The starting design is a 68-residue helical minibinder, modelled against a putative glutathione S-transferase from Hyphomicrobiales.

Target: MILLNGPNTPFGRLAWATALQLATEVENRVIDVYSADFLDVLNPLRQIPTLVLDGDRALFDSRVICSYFHSLRPETGLIPPSDWAVETRWSLAIGLMEASVARTMEMRRQASHRSMASVARHDQRIARAVAALEAQADEICGTQVRIDRLATAVVLEYIDFRVVSDWRPTAPRLARWLESETMRPSLVSSRPYDLPPATGGDRSILHSQIAKGTHP

Starting binder: MTLKEAREFMEAEFDLLELFYEEYGNAPFTEEEYEEFLERHRPKYPVFFKYPKKESFKEDILFARRLR

The binder rests mainly on its first and fourth helices. On helix 1, A6, F9, M10 and F14 cover a hydrophobic patch that includes target L4, I31, F38, V41 and V52. On helix 4, F63, R66 and L67 gather around target L195.

Every structure and binding outcome here is computed rather than measured. Each variant adds mutations to the baseline, the best binder so far.

On helix 1, A6 touches target V41 and L42, and M10 touches target L4, F38 and V52. Does A6R+M10F bind less or more avidly than the baseline?

Prediction: Far less avidly. No reliable pose emerges. Both replacements are bulkier and may crowd the patch.

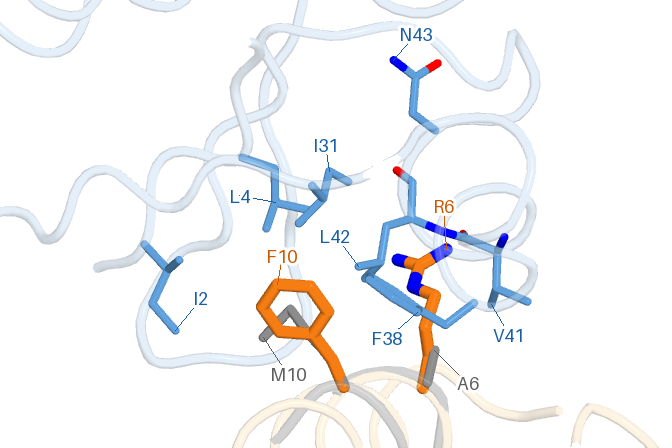
A6R+M10F laid onto the earlier pose near target L4, F38, V41 and L42, with old side chains gray, new ones orange and target residues blue. Each close-up shows one of several predicted models, with close polar atoms joined by dashes; the text goes by what most predictions agree on, which may be fewer bonds.

Loop residue P52 has no steady partner, while E59 on helix 4 grazes target S35. Is it true that P52M+E59K binds more poorly than the baseline?

Prediction: No, it binds more strongly and becomes the baseline. The pose shifts, but neither new residue holds a steady contact, leaving the gain unexplained.

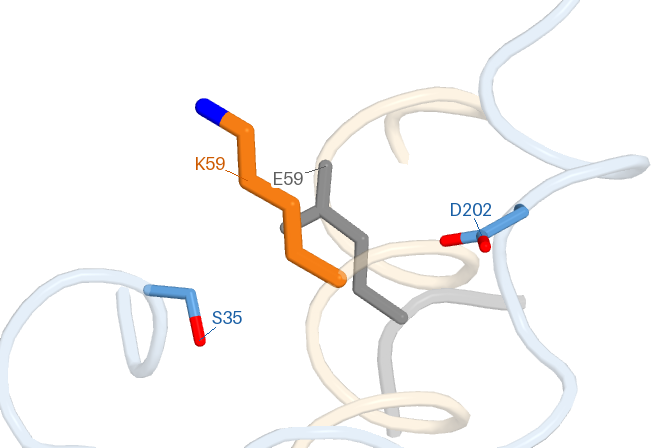
E59K with target S35 and D202.

L3 on helix 1 lies against target V41 and L42, and S56 on helix 4 brushes target S35. How should L3I+S56D rank against the baseline?

Prediction: About level, so the baseline stays. I3 moves to target D56. The binder's new aspartate meets target S35 but sits near target D37, whose like charge may cancel any benefit.

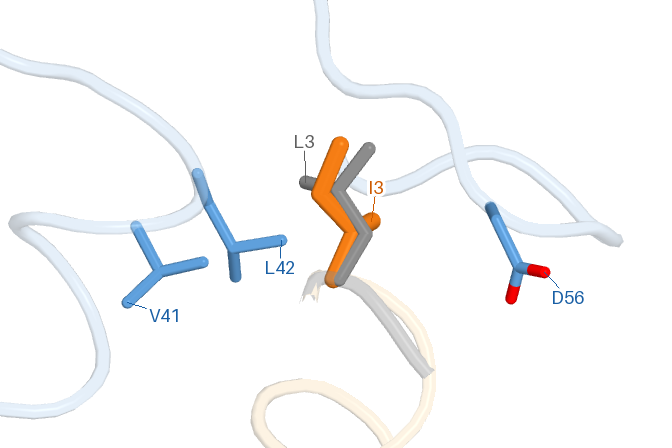
L3I with target V41, L42 and D56.

D60 on helix 4 hydrogen-bonds to target S35, close to the acidic target D32. With L3 also replaced, does L3P+D60K bind less or more avidly?

Prediction: About equally avidly, and neither mutation is kept. P3 touches target V41 and D56, and K60 bonds to the backbone of target S35. Binder K53 loses a salt bridge to target D37, perhaps offsetting the relief of repulsion.

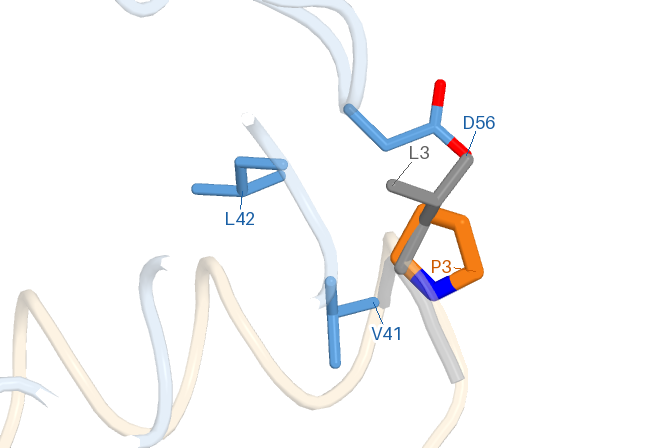
L3P with target V41, L42 and D56.

F14 covers target I2, L4, R29 and I31, while E33 on helix 2 forms a salt bridge with target R203. Is F14M+E33R a poorer binder than the baseline?

Prediction: Yes, far poorer. M14 retains only target I2 and R29, and R33 finds no steady partner. Lost aromatic coverage, the broken bridge or both could be responsible.

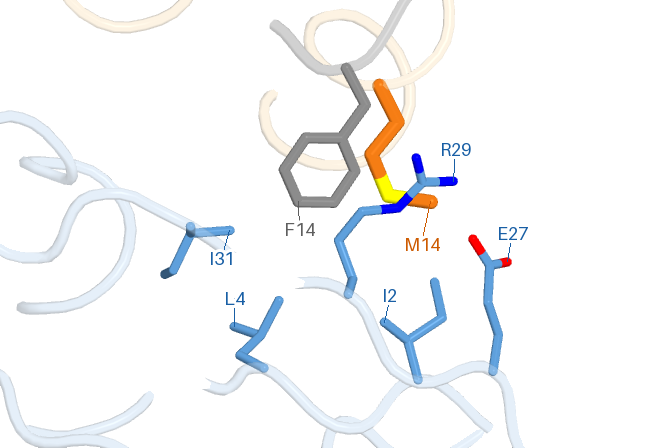
F14M with target I2, L4, R29 and I31.

R7 on helix 1 pairs with target D54 and bonds to the backbone of target L53. Loop residue F29 shares a backbone hydrogen bond with target S204. Where does R7E+F29M rank?

Prediction: Far below the baseline. The binder adopts a different pose, with E7 grazing target A120 and M29 lacking steady contact. Reversing the charge beside an aspartate plausibly disfavors the original arrangement, though F29M may contribute.

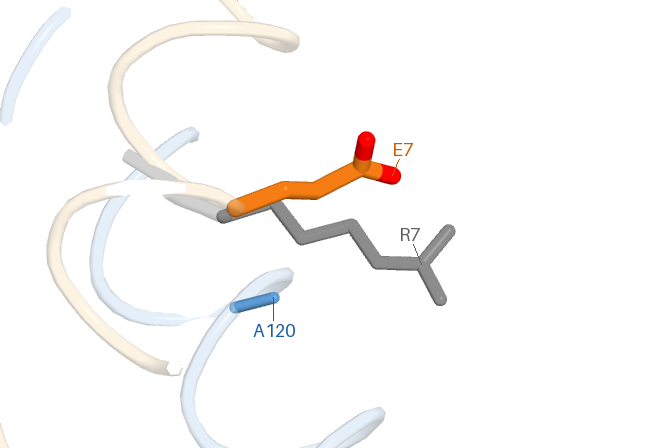
R7E with target A120, the old binder laid onto the new pose.

M10 and F14, a helical turn apart, share target L4 within the hydrophobic patch. Does M10V+F14E bind less or more avidly than the baseline?

Prediction: Far less avidly. V10 touches target I2, R29 and F38, while E14 forms a salt bridge with target R29 but lies near target E27. Neither reaches target L4, and the new charge pair seems a poor substitute for hydrophobic coverage.

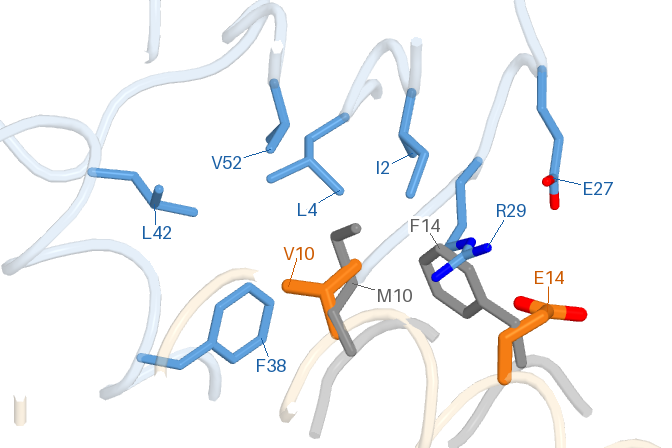
M10V+F14E with target L4, E27, R29 and F38.

E33 pairs with target R203, while R66 lies along target L195 and A198 and bonds to the backbone of target P196. Is it true that E33S+R66G binds more poorly?

Prediction: Yes, more poorly. The pose shifts, S33 has no steady contact, and G66 only skims target L195 and P196. Either loss could matter, and glycine may also loosen the helix.

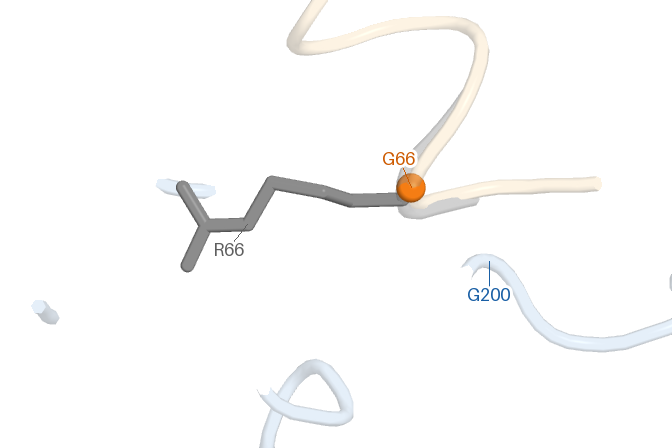
R66G with target G200, the old binder laid onto the new pose.

E13 on helix 1 just reaches target F38, and K58 on helix 4 just reaches target S204. How should E13Y+K58L rank against the baseline?

Prediction: Above it, and both mutations carry forward. In a shifted pose, Y13 rests on target F38 and L58 on target L206. Replacing marginal charged residues with side chains that bury hydrophobic surface probably helps, though their separate shares are unknown.

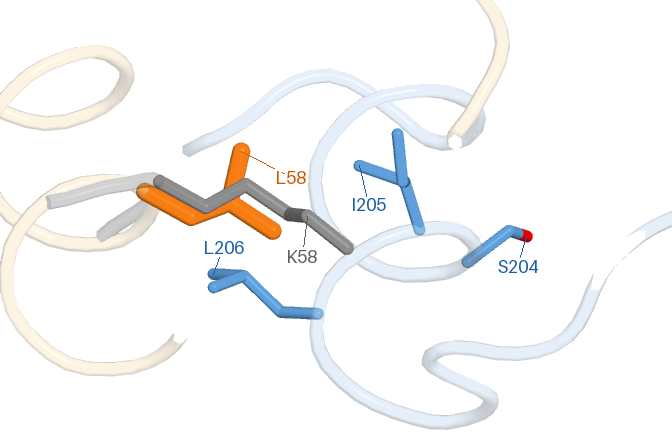
K58L with target S204, I205 and L206.

On helix 1, K4 touches target D56, and Y13 now sits against target F38. Does K4M+Y13F bind less or more avidly?

Prediction: About equally avidly, leaving the baseline unchanged. Both replacements keep the same partners, suggesting that neither the lysine's charge nor the tyrosine's hydroxyl is essential in this design.

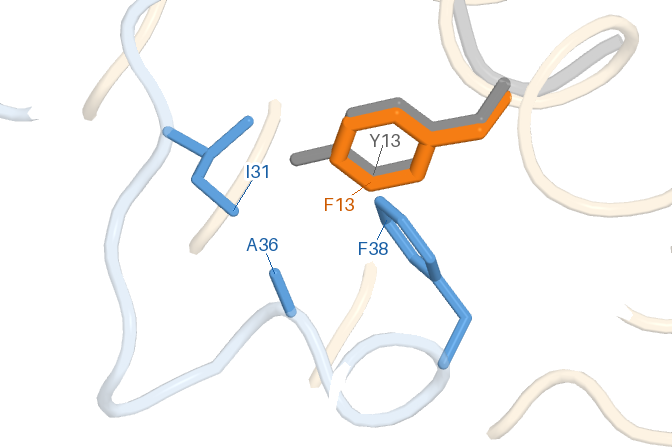
Y13F with target I31, A36 and F38.

On helix 4, E55 brushes target Q209, and L67 nestles among target V30, Y193 and L195. Is E55R+L67W weaker than the baseline?

Prediction: Yes, it is weaker. R55 reaches target I210, but W67 lacks the contact with target Y193, and binder R66 loses its packing against target P196. Tryptophan may be too bulky for this corner.

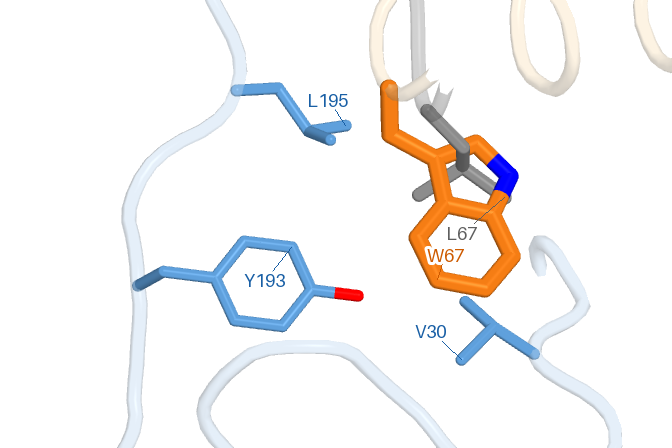
L67W with target V30, Y193 and L195.

L58 leans on target L206, and R65, further along helix 4, forms a salt bridge with target D202. Where does L58N+R65K rank?

Prediction: Below the baseline. K65 preserves the bridge, whereas N58 hardly reaches target L206. That makes the polar replacement for leucine the likelier cause.

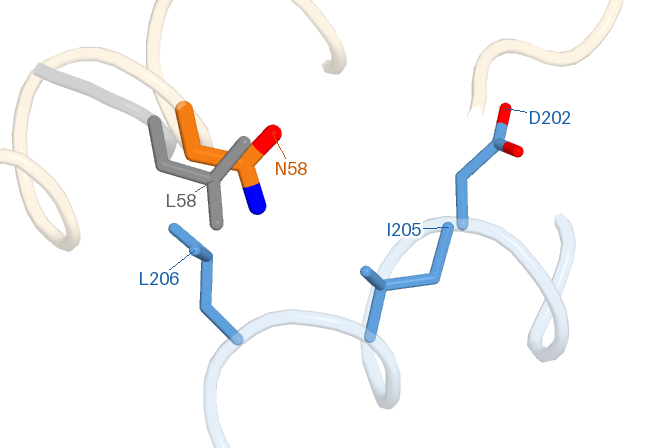
L58N with target D202, I205 and L206.

F63 spans target V30, I31, D32 and L195, while L58 meets target L206. Does L58I+F63L bind less or more avidly?

Prediction: Far less avidly. I58 switches to target I205 and Q209, and L63 loses target V30 and I31. Leucine probably cannot fill the space the ring occupied, although the rearrangement at binder position 58 may also cost something.

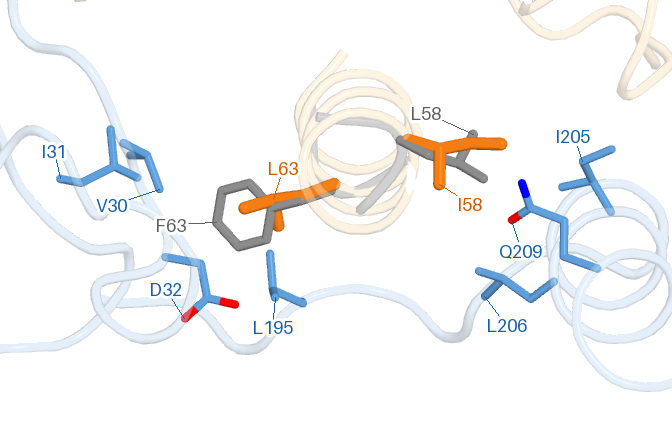
L58I+F63L with target V30, I31, L195, I205, L206 and Q209.

L3 touches target V41, S56 now bonds to target D37, and D60 bonds to target S35 beside target D32. Is it true that L3R+S56N+D60S binds more poorly?

Prediction: No, it binds more strongly and becomes the baseline. R3 meets target D56, N56 keeps the bond to target D37 and adds packing, and S60 bonds to both the side chain and backbone of target S35. Neutral hydrogen bonders plausibly suit this acidic loop, but no single mutation can take the credit.

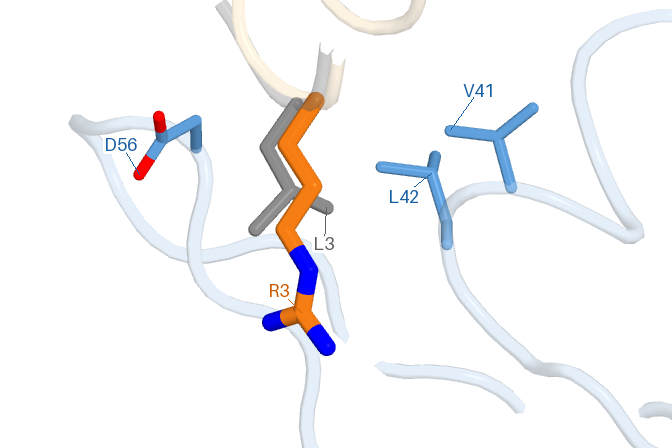
L3R with target V41, L42 and D56.

Y13 contacts target A36 and F38, while R66 runs along target L195, P196 and A198. How should Y13F+R66I rank against the baseline?

Prediction: Below it. F13 keeps only target F38, and I66 loses target A198 and the hydrogen bond to target P196. Since Y13F was tolerated alongside K4M, suspicion falls mainly on the missing arginine.

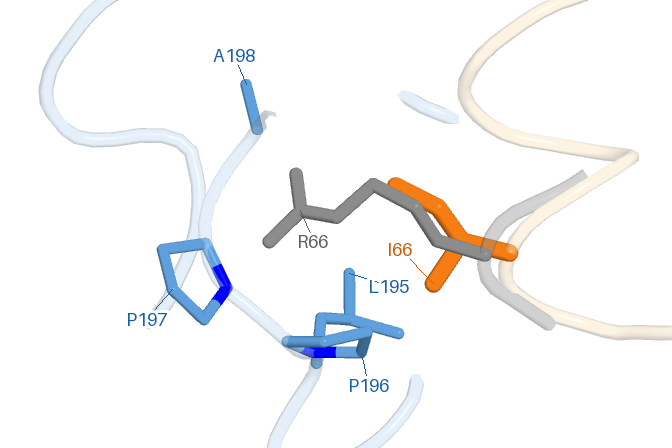
R66I with target L195, P196 and A198.

M1 at the binder's tip touches target V41, M10 covers target L4, F38 and V52, and E31 on helix 2 pairs with target K212. Does M1W+M10V+E31L bind less or more avidly?

Prediction: Far less avidly. W1 adds target F38, and L31 trades the salt bridge for target I205, S208 and Q209. V10 retains only target F38, so it may be too short to fill the patch.

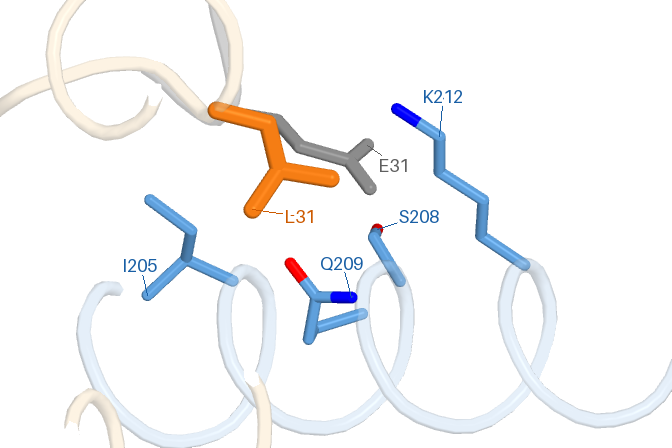
E31L with target I205, S208, Q209 and K212.

The best design overall carries L3R+E13Y+P52M+S56N+K58L+E59K+D60S. It is predicted to bind far better than the start, with a confidently modelled interface.

Final binder: MTRKEAREFMEAYFDLLELFYEEYGNAPFTEEEYEEFLERHRPKYPVFFKYMKKENFLKSILFARRLR

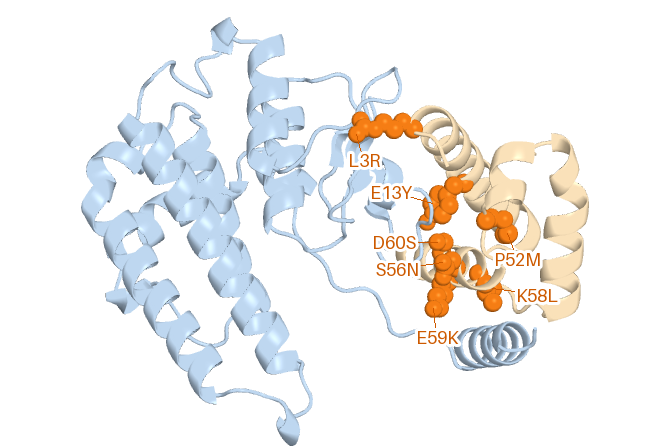
The final complex, with the target pale blue, the binder pale orange and side chains that differ from the start as orange spheres.

The predictions favor a binder with well-fitted hydrophobic side chains on both main helices. On helix 1, that means a small A6, a long, flexible M10 and aromatic rings at positions 13 and 14, covering the patch around target L4, F38 and V41. On helix 4, it means L58 against target L206, with F63 and L67 around target V30 and L195. These preferences are inferred from mutations made in combination.

Around those anchors, the predictions favor arginines at binder positions 7 and 66 that bond to the target's backbone, and neutral polar residues at 56 and 60 beside target S35 and D37. Binder position 3 appears forgiving. They argue against resizing the hydrophobic anchors, swapping them for charged or small polar residues, or giving up either arginine, since new contacts elsewhere do not appear to repay those losses.